# Binder mutations on a Vibrio acyl-CoA synthetase, worked one design at a time

The target is an acyl-CoA synthetase from Vibrio, possibly only one domain of it.

Target sequence: MRALTVLSAALLMSSAAFAGEMESIHTNQNAIFMSDAVATQAEAETLGAAYIEKLSATRDIDLAQSLPTPHRKIDRRSMSLDSTEMNVISEEADDGTMEYFAQVEIGYSYSYRDEK

Starting binder, a 74-residue minibinder: QPPFLLENGRPVIAPEMLGDPPEDEDEWELFDEFRDEFEERFGRPLSFVEFFRRARREWREARARRRREREERQ

Predicted complex (target, then binder):
């Protein structure tokens, strides 16, 4: 019984070298989430905190469901949530009552492939 | 007012806002095409509420149509 399978190991080494040659473009994005209108500042803070908690609990690969990705051919596994900052915005509604909104500024990033 | 997302003061679309998320790569390609075309066509809306209501309706119809087409090919 003769085993001549020793040559197969050399081919696996070229796979590792190839993995470093594909270039992706890394982009940093900023988006703003605006909540529902609510009657009080405290309610707006609750909505904003809940939104931030939801994003923070979202796995990186699932962030593309919640955040805009205006490029094609994105690597959804590369998405990363980098920062969140909440403010409460108040506005007077048409009927004279005050309305409040959570405004969450979101910094995030991902890579995509440029066909050019 | 329903919640919305902005980028540089313009409304932008993520799948969660539309309520019918893409479930496979074919639907992701459809979503990316839909988003680009819709935002280009309606990127300066008179009302953000109407913008997202239209996006939700049109996306649901486009996805439903694509799913029917795939079923008919089986």
């Amino acid at each position: 019984m003769r085993a001549l399978t020793v040559l197969s190991a050399a081919l696996l080494m070229s796979s590792a070298a190839f993995a470093g040659e594909m270039e992706s473009i890394h982009t940093n994005q900023n988006a703003i989430f605006m909540s529902d209108a609510v009657a009080t500042q405290a309610e707006a803070e609750t909505l904003g905190a809940a939104y931030i908690e939801k994003l923070s609990a979202t796995r990186d690969i699932d962030l593309a469901q919640s955040l805009p990705t205006p490029h094609r051919k994105i690597d959804r596994r590369s998405m990363s949530l980098d920062s969140t900052e909440m403010n409460v915005i108040s506005e007077e509604a048409d009927d004279g009552t005050m309305e409040y909104f959570a405004q969450v500024e979101i910094g995030y990033s991902y890579s995509y492939r440029d066909e050019k | 007012q329903p919640p919305f997302l902005l980028e540089n003061g313009r409304p932008v679309i993520a799948p969660e806002m539309l309520g019918d998320p893409p479930e496979d790569e074919d639907e992701w390609e459809l979503f990316d095409e839909f988003r680009d075309e819709f935002e280009e066509r309606f990127g300066r809306p008179l009302s953000f509420v109407e913008f997202f209501r239209r996006a939700r309706r049109e996306w649901r119809e486009a996805r439903a149509r694509r799913r029917r087409e795939r079923e008919e090919r089986q």

No binding has been measured for anything below; the structures and the effects of the mutations are all computed predictions.

## L5I and L6M

Q: The starting design is the best design so far. In its first strand, binder Leu5 lies against target Phe33, and binder Leu6 makes a backbone-to-backbone hydrogen bond with target Ile32. L5I and L6M are made together. In terms of binding, is the variant an improvement or a regression?

A: A regression, and a large one by prediction. The model no longer places the binder dependably, so neither new residue has contacts that can be trusted. Both swaps keep a hydrophobic side chain, so the contacts don't explain the size of the loss, and the pair can't be separated. The starting design stays the best.

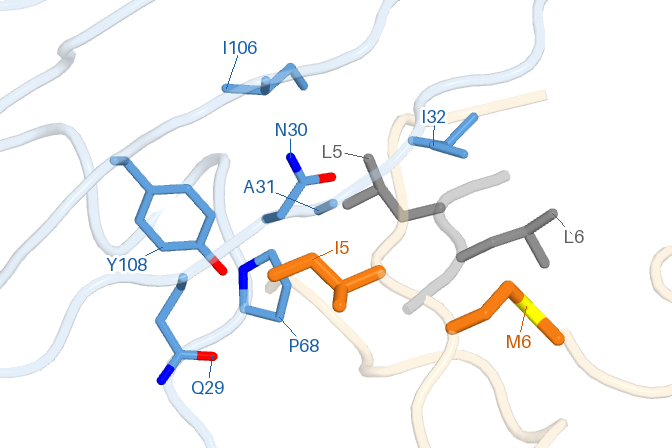
Close-up of L5I and L6M laid onto the earlier design's pose, with old side chains gray, new ones orange and target residues, including Ala31, Ile32 and Pro68, blue. Each close-up shows one of several predicted models, with close polar atoms joined by dashes; a bond that most other predictions lack is treated as absent in the text.

## P2A, L6S and A14G

Q: Three mutations go into the starting design. Binder Pro2 only grazes target Asp36. Leu6 holds its backbone hydrogen bond with target Ile32. Ala14, in a loop, touches target Ser66, Leu67 and Pro68. Does the P2A, L6S, A14G variant show enhanced affinity over the best design so far?

A: No, the predicted affinity is greatly diminished. The binder loses its well-defined placement, and no new contacts can be read. One likely contribution is that Gly14 has no side chain to offer target Leu67 and Pro68, but three changes came together and none can be singled out. The starting design is kept.

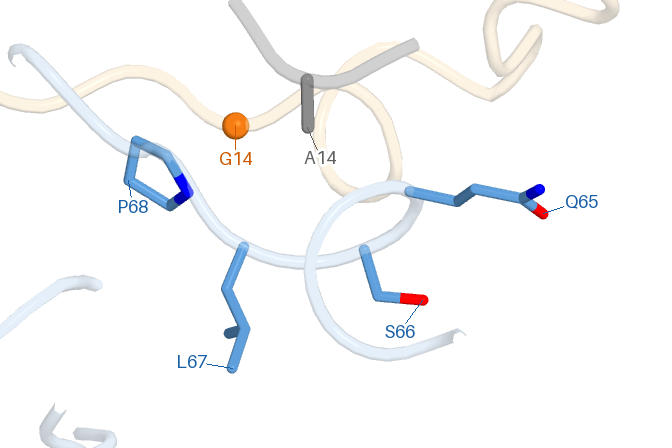
Close-up of A14G, with target residues Gln65, Ser66, Leu67 and Pro68 drawn.

## L6W and D32Q

Q: Again from the starting design, Leu6 is replaced by tryptophan, and Asp32 on the first helix by glutamine. Asp32 sits against target Arg72 and forms a salt bridge with target Arg76; Leu6 has the backbone hydrogen bond with target Ile32. Classify the L6W, D32Q variant as affinity-enhancing, affinity-reducing or neutral toward the target.

A: Affinity-reducing, strongly so in the prediction. The modelled binder has no reliable position on the target. Gln32 is uncharged, so it is probably a poorer neighbour for the two arginines than an acid is. How much of the damage belongs to Trp6 is unknown. The starting design remains the best.

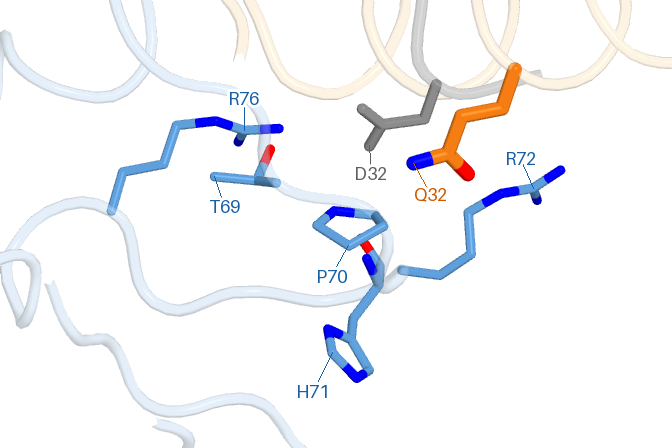
Close-up of D32Q laid onto the earlier design's pose, with target residues Thr69, Pro70, His71, Arg72 and Arg76 drawn.

## E16M and D36S

Q: Two acidic residues of the starting design are replaced. Glu16, in a loop, forms a salt bridge with target Lys54, a backbone-to-backbone hydrogen bond with target Gln65, and a hydrogen bond and packing contact with target Ser66. Asp36, on the first helix, forms a salt bridge with target Arg72. How is binding affected by E16M and D36S?

A: Negatively, and by a wide margin in the prediction. The model can't settle the binder on the target. Neither methionine nor serine carries a charge, so both salt bridges become impossible, which is a plausible reason for the loss. The trial doesn't show which one matters more. Neither mutation is carried forward.

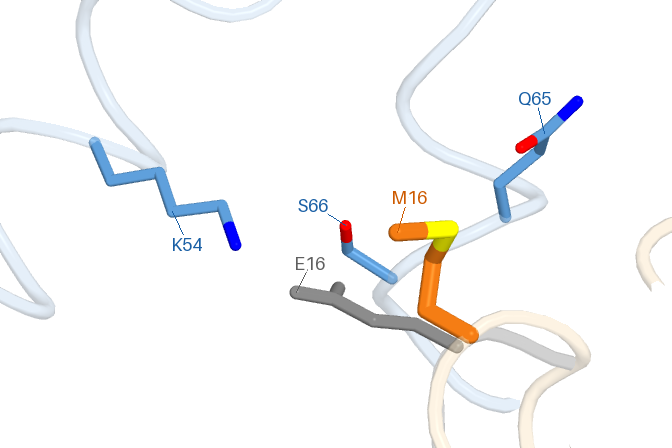
Close-up of E16M, with target residues Lys54, Gln65 and Ser66 drawn.

## F4W and L5Q

Q: In the first strand of the starting design, Phe4 lies against target Met34 and shares a backbone-to-backbone hydrogen bond with it, while Leu5 lies against target Phe33. Would F4W and L5Q disrupt binding to the target?

A: Yes, binding is predicted to be badly disrupted, with no trustworthy docked arrangement left. Gln5 puts a polar side chain where a greasy one met the aromatic ring of target Phe33, and that mismatch may be part of the problem. Trp4 stays aromatic but is bulkier, and its share can't be judged here. The starting design stands.

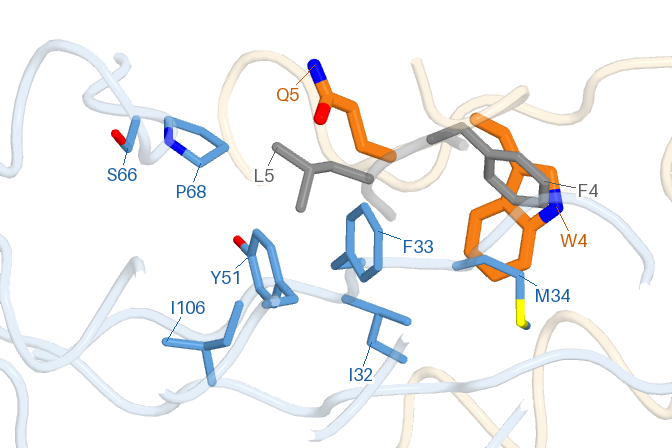
Close-up of F4W and L5Q, with target residues including Ile32, Phe33, Met34 and Pro68 drawn.

## P3T, F4I and P15V

Q: Pro3 of the starting design rests on target Phe33 and Ser35, Phe4 pairs with and covers target Met34, and Pro15 sits on target Gln65. How do P3T, F4I and P15V alter the way the binder recognises the target?

A: Recognition is predicted to worsen greatly, and the position of the binder becomes uncertain. Ile4 is still hydrophobic but has no aromatic ring to set against target Met34, which is one possible cause. Two prolines change at the same time, so the blame can't be assigned. The best design so far is still the starting one.

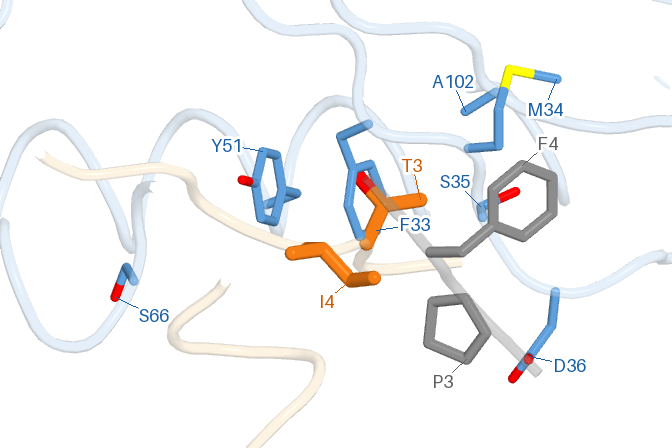
Close-up of P3T and F4I laid onto the earlier design's pose, with target residues including Phe33, Met34 and Ser35 drawn.

## F4H, L5K and R35L

Q: Phe4 and Leu5 of the starting design contact target Met34 and Phe33 respectively. Arg35, on the first helix, hydrogen-bonds to the backbone of target Thr69 and lies on target Pro70, although its positive charge is close to that of target Arg72. In terms of binding, is the F4H, L5K, R35L variant an improvement or a regression?

A: A regression, predicted to be large. No dependable pose survives. Lys5 brings a charge to the spot where a hydrophobic residue met target Phe33, which probably suits it poorly. Leu35, for its part, can't make the side-chain hydrogen bond. The three effects remain tangled, and the starting design is retained.

## Q1V, P15N and W28N

Q: In the starting design, Gln1 makes only slight contact with target Asp36, Ala37 and Phe101, and Pro15 sits on target Gln65. Trp28, on the first helix, covers target Ala64, Gln65 and Arg76. Does the Q1V, P15N, W28N variant show enhanced affinity?

A: No, it is predicted to be much diminished, and the modelled complex loses its definition. Asn28 is far smaller than tryptophan and has no aromatic surface, so it likely can't cover the same three target residues. That makes W28N a reasonable suspect, though not a proven one, since the other two changes came with it. The starting design is kept.

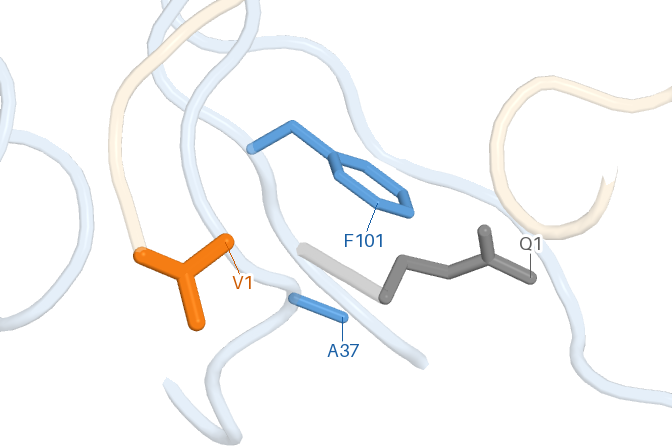
Close-up of Q1V laid onto the earlier design's pose, with target residues Ala37 and Phe101 drawn.

## R35E and D36E

Q: Neighbouring helix residues of the starting design both become glutamate. Arg35 hydrogen-bonds to the backbone of target Thr69 and lies on target Pro70; Asp36 forms a salt bridge with target Arg72. Classify the R35E, D36E variant as affinity-enhancing, affinity-reducing or neutral.

A: Affinity-reducing, by a large predicted margin. The binder moves on the target, and neither glutamate keeps a lasting contact. Leu5 now meets target Pro68, Leu6 target Ile32 and Phe48 target Gln103, but Ala14 loses target Leu67 and Pro68, and Pro15 loses target Gln65. D36E keeps the negative charge while R35E reverses one, so R35E is perhaps the likelier culprit. The starting design is still the best.

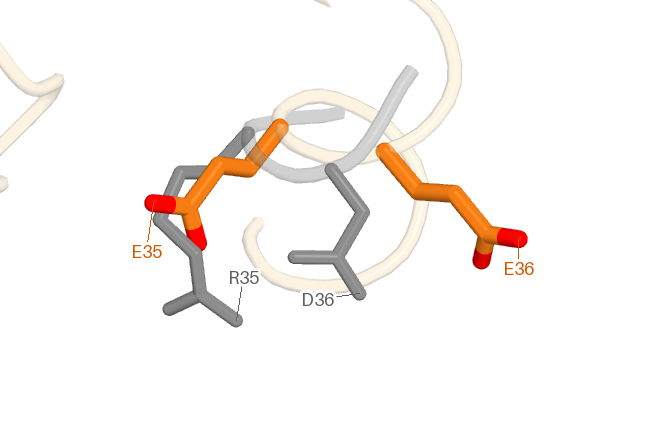
Close-up of R35E and D36E, with the old binder laid onto the new pose and no target residue near enough to be drawn.

## F4Y and E16D

Q: Phe4 of the starting design hydrogen-bonds through its backbone to target Met34 and lies against it. Glu16 has its salt bridge with target Lys54 and its contacts with target Gln65 and Ser66. How is binding affected by F4Y and E16D?

A: Positively, with a plain predicted gain. Tyr4 keeps both contacts with target Met34. Asp16 keeps the backbone hydrogen bond with target Gln65 and the hydrogen bond to target Ser66, and now also packs against Gln65, but its salt bridge with target Lys54 is absent from this model. Ala14 loses target Pro68, and Asp32 loses its salt bridge with target Arg76. The contacts therefore don't explain the gain. Both mutations are carried forward, and this is the new best design.

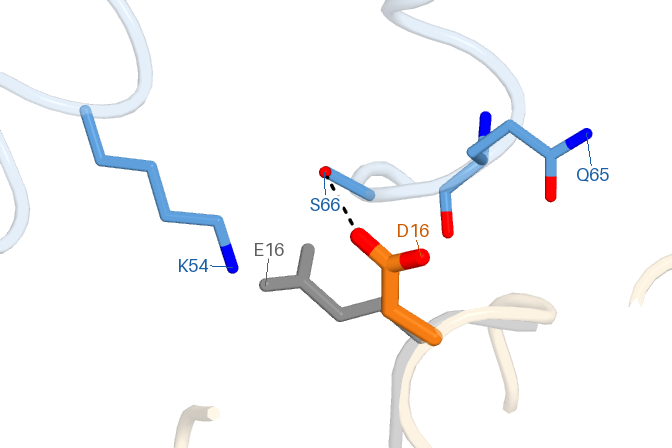
Close-up of E16D, with target residues Lys54, Gln65 and Ser66 drawn.

## L6V and A14V

Q: The best design so far now carries Tyr4 and Asp16. Its Leu6 keeps the backbone hydrogen bond with target Ile32, and its Ala14 touches target Ser66 and Leu67. Would L6V and A14V disrupt binding to the target?

A: Yes, the prediction is a severe disruption, without a reliable pose. Both replacements are hydrophobic, so simple polarity doesn't account for it, and the contacts offer no other explanation. This design can't show whether one valine or the pair is responsible. The design with Tyr4 and Asp16 remains the best.

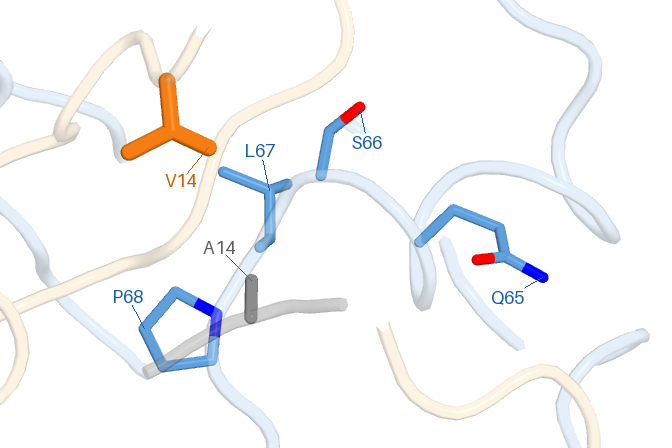
Close-up of A14V laid onto the earlier design's pose, with target residues Gln65, Ser66, Leu67 and Pro68 drawn.

## E7L, A14V and D32E

Q: From the same best design, Glu7 in a loop only skims target Gln29, Asn30 and Pro70. Ala14 touches target Ser66 and Leu67, and Asp32 lies against target Arg72. How do E7L, A14V and D32E alter the way the binder recognises the target?

A: Recognition is predicted to improve plainly. Leu7 settles on target Ala31, Pro68 and Pro70, and Val14 reaches target Gln65, Ser66, Leu67 and Pro68. Glu32 stays on target Arg72 and also hydrogen-bonds to the backbone of target Lys73. Arg35 gains a hydrogen bond to the backbone of target His71. The likely reason is more hydrophobic contact, though credit can't be divided. A14V is evidently tolerated in this company. All three mutations are carried forward.

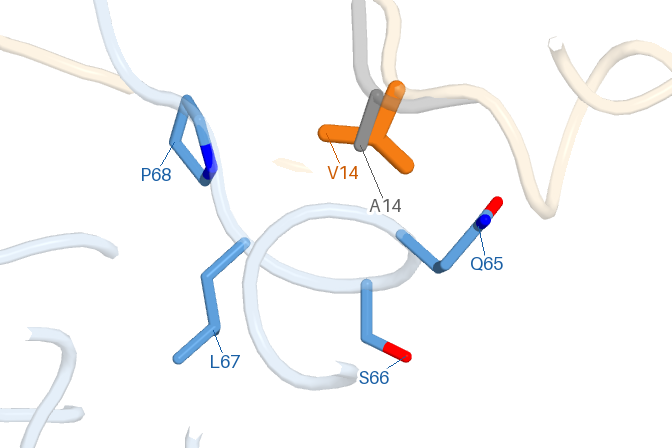
Close-up of A14V, with target residues Gln65, Ser66, Leu67 and Pro68 drawn.

## L5I and F48L

Q: The best design so far now has Tyr4, Leu7, Val14, Asp16 and Glu32. Its Leu5 lies against target Phe33, while Phe48, on the second helix, has no lasting contact with the target. In terms of binding, is the L5I, F48L variant an improvement or a regression?

A: An improvement, plain in the prediction. Ile5 keeps target Phe33 and adds target Pro68, a hydrophobic match that may help. Leu48 still doesn't touch the target steadily, so any effect it has would be indirect, and the trial can't rule one out. L5I also appeared beside L6M in a failed design, so its result depends on what surrounds it. Both mutations are carried forward.

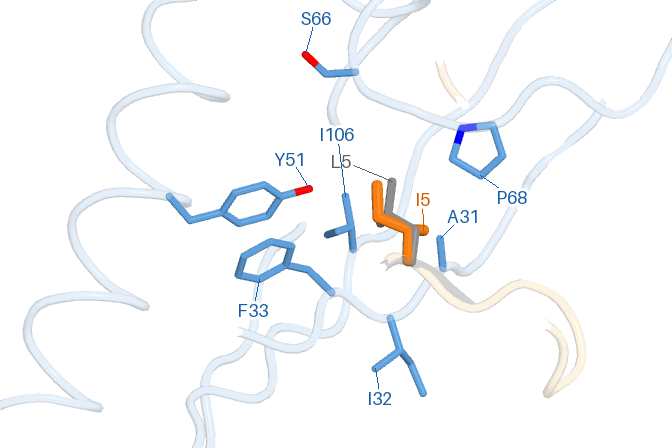
Close-up of L5I, with target residues including Ala31, Phe33 and Pro68 drawn.

## L7V and E32Q

Q: In the best design so far, which now includes Ile5 and Leu48, Leu7 covers target Ala31, Pro68 and Pro70. Glu32 lies on target Arg72 and hydrogen-bonds to the backbone of target Lys73. Does the L7V, E32Q variant show enhanced affinity?

A: No, the predicted affinity is much diminished. The binder adopts a different pose in which neither Val7 nor Gln32 holds on to the target. Gln32 gives up the negative charge beside target Arg72, a probable weakness that also fits the earlier failure of the design with D32Q. Val7 is smaller than leucine and may contribute. The best design is unchanged.

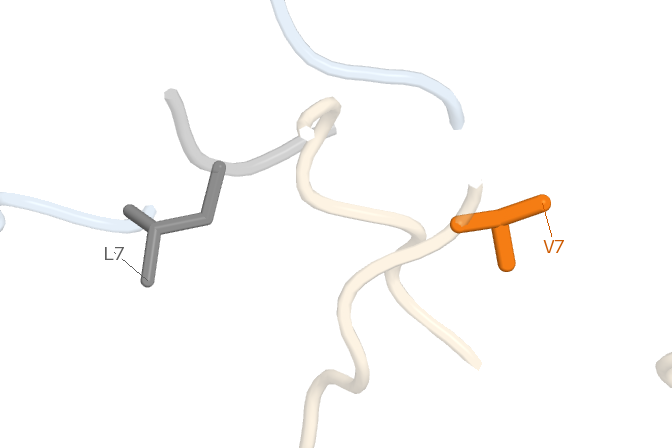
Close-up of L7V, with the old binder laid onto the new pose and no target residue near enough to be drawn.

## D16L and R35Y

Q: Asp16 of the best design so far has a salt bridge with target Lys54, a backbone-to-backbone hydrogen bond with target Gln65 and further contacts with Gln65 and Ser66. Arg35 hydrogen-bonds to the backbone of target Thr69 and His71. Classify the D16L, R35Y variant as affinity-enhancing, affinity-reducing or neutral.

A: Affinity-reducing, with a large predicted loss. Leu16 keeps the backbone hydrogen bond and its packing with target Gln65, but the salt bridge and the Ser66 contacts are gone. Tyr35 has no lasting contact at all. An uncharged leucine can't pair with target Lys54, which likely accounts for some of the loss, with the rest possibly due to position 35. Neither mutation is kept.

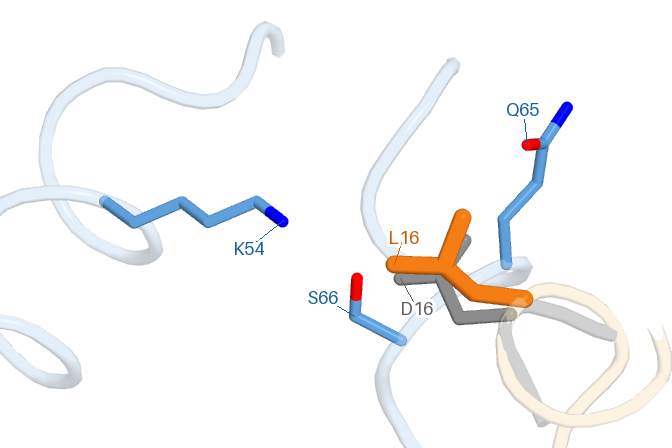
Close-up of D16L, with target residues Lys54, Gln65 and Ser66 drawn.

## Y4H and L7I

Q: Tyr4 of the best design so far pairs with target Met34 through its backbone and lies on it, and Leu7 covers target Ala31, Pro68 and Pro70. How is binding affected by Y4H and L7I?

A: It isn't, really; the two designs are predicted to perform about equally. His4 keeps both contacts with target Met34. Ile7 keeps all three of leucine's partners and adds target Gln29, while Arg35 gains a hydrogen bond to target Thr69. Leucine and isoleucine are alike in size and polarity, which probably explains the even result at position 7. With no gain to carry, Tyr4 and Leu7 stay.

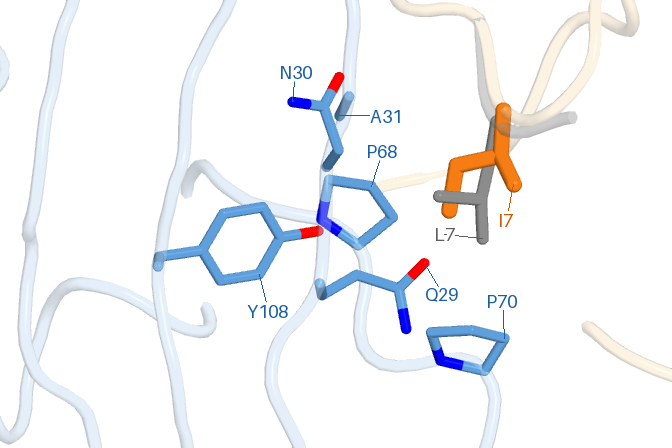
Close-up of L7I, with target residues including Gln29, Ala31, Pro68 and Pro70 drawn.

## L6Y and P21S

Q: Leu6 of the best design so far keeps its backbone hydrogen bond with target Ile32. Pro21, in a loop, has only a faint contact with target Gln65. Would L6Y and P21S disrupt binding to the target?

A: Yes, binding is predicted to be disrupted, plainly but less drastically than in many of the designs above. Tyr6 retains the backbone hydrogen bond, and Ser21 even gains a hydrogen bond to target Gln65. Against that, the nearby Tyr4 no longer lies on target Met34. The larger Tyr6 may disturb its surroundings, though P21S can't be excluded. The best design stays as it was.

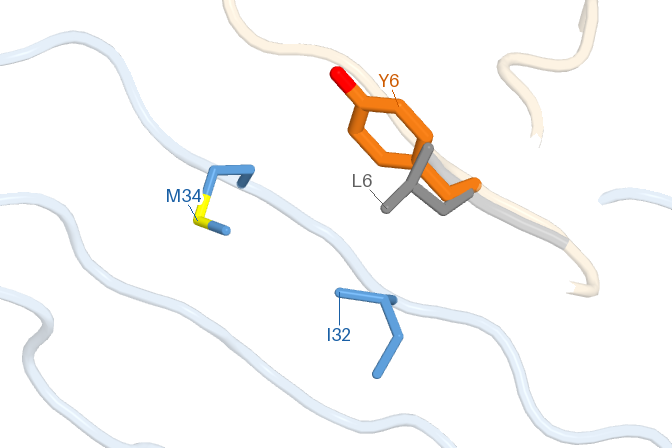
Close-up of L6Y, with target residues Ile32 and Met34 drawn.

## Y4I, E32M and R35K

Q: Three contact residues of the best design so far change at once: Tyr4, on target Met34; Glu32, on target Arg72 and the backbone of target Lys73; and Arg35, bound to the backbone of target Thr69 and His71. How do Y4I, E32M and R35K alter the way the binder recognises the target?

A: Recognition is predicted to worsen greatly, and the binder's placement can't be relied on. Met32 lacks the negative charge that faces target Arg72, a likely part of the loss. Lys35 keeps its positive charge, so charge alone says nothing against it, and Ile4 loses the aromatic ring. No single change can be blamed, and none is carried forward.

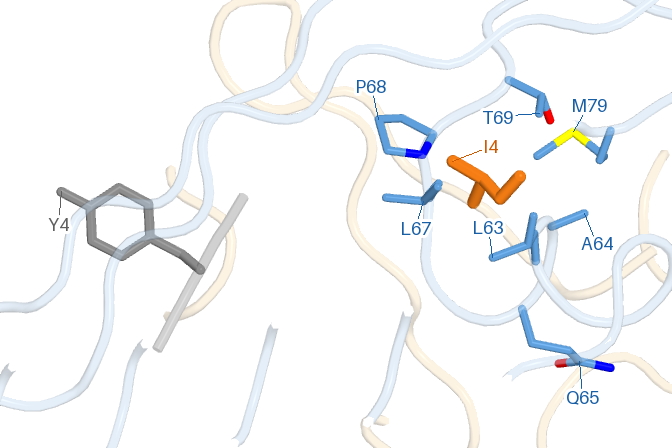
Close-up of Y4I laid onto the earlier design's pose, with target residues including Leu67, Pro68 and Met79 drawn.

## Q1L and E25S

Q: Gln1 of the best design so far lightly touches target Ser35, Asp36 and Phe101. Glu25, on the first helix, forms a salt bridge with target Arg76. In terms of binding, is the Q1L, E25S variant an improvement or a regression?

A: A regression, again large in the prediction. The binder is displaced: Leu1 now just reaches target Tyr51, and Ser25 has no lasting contact. Leu6 packs against target Ile32, and Asn8 hydrogen-bonds to target Gln29 and, backbone to backbone, to target Asn30. Meanwhile Pro3 loses target Phe33, Leu7 loses target Ala31 and Val12 loses target Pro68. Uncharged Ser25 can't replace the salt bridge, a likely cause, though Q1L may share it. Neither mutation is kept.

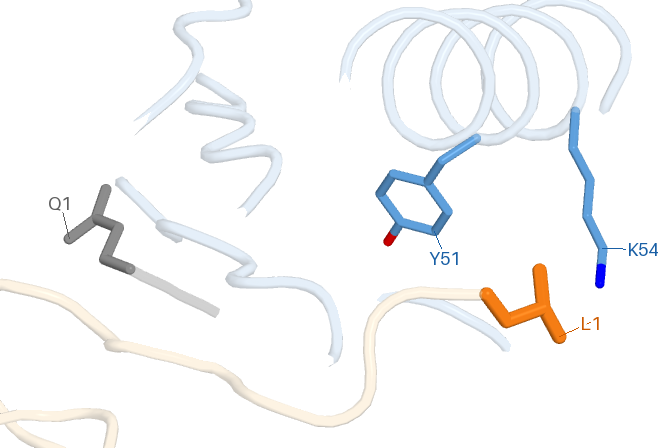
Close-up of Q1L, with the old binder laid onto the new pose and target residues Tyr51 and Lys54 drawn.

## The final design

The best design overall is the one that gained L5I and F48L. Relative to the start it carries F4Y, L5I, E7L, A14V, E16D, D32E and F48L, and it is predicted to bind far better than the starting design.

Final binder sequence: QPPYILLNGRPVIVPDMLGDPPEDEDEWELFEEFRDEFEERFGRPLSLVEFFRRARREWREARARRRREREERQ

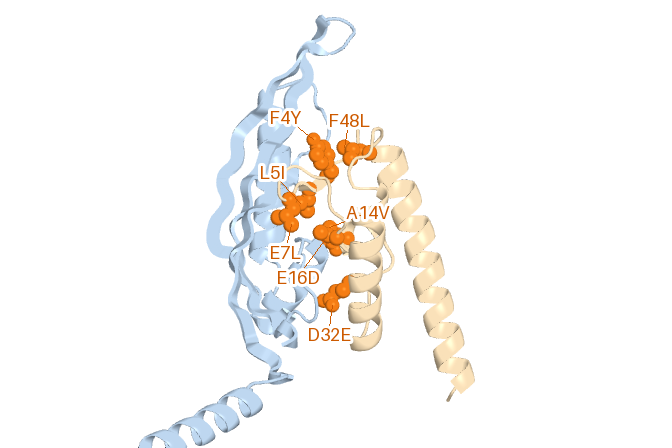
The whole final complex, with the target pale blue, the binder pale orange and the side chains that differ from the start shown as orange spheres.

## What this target wants from a binder

The predictions favor a hydrophobic edge on the binder's first strand and the loop after it. Position 4 works as phenylalanine or tyrosine against target Met34, and histidine holds level in one of its two designs; isoleucine appears only in failed combinations. Position 5 suits leucine or isoleucine against target Phe33 and Pro68, while glutamine and lysine appear only in designs that fail. Position 7 does well with leucine or isoleucine over target Ala31, Pro68 and Pro70, and position 14 can take valine near target Leu67 and Pro68, though one design with it failed.

Leu6 is best left alone: every design that changes it is predicted to do worse, though always with another mutation present and for reasons the contacts don't make clear.

The second need is negative charge facing the target's basic residues. An acid at 16 suits target Lys54, and one at 32 suits target Arg72; uncharged replacements at either place occur only in losing designs. Binder Glu25 opposite target Arg76 and Asp36 opposite target Arg72 look worth keeping for the same reason, on thinner evidence. Binder Arg35, reaching the backbone of target Thr69 and His71, and Trp28, covering target Ala64, Gln65 and Arg76, are also safest unchanged, since no design that replaces either holds up.

What to avoid, then, is polar or charged residues facing target Phe33, loss of the acids near target Lys54 and the arginines, and casual changes to binder Leu6, Trp28 or Arg35. All the mutations were tested in company, so these are leanings in the predictions, not settled rules.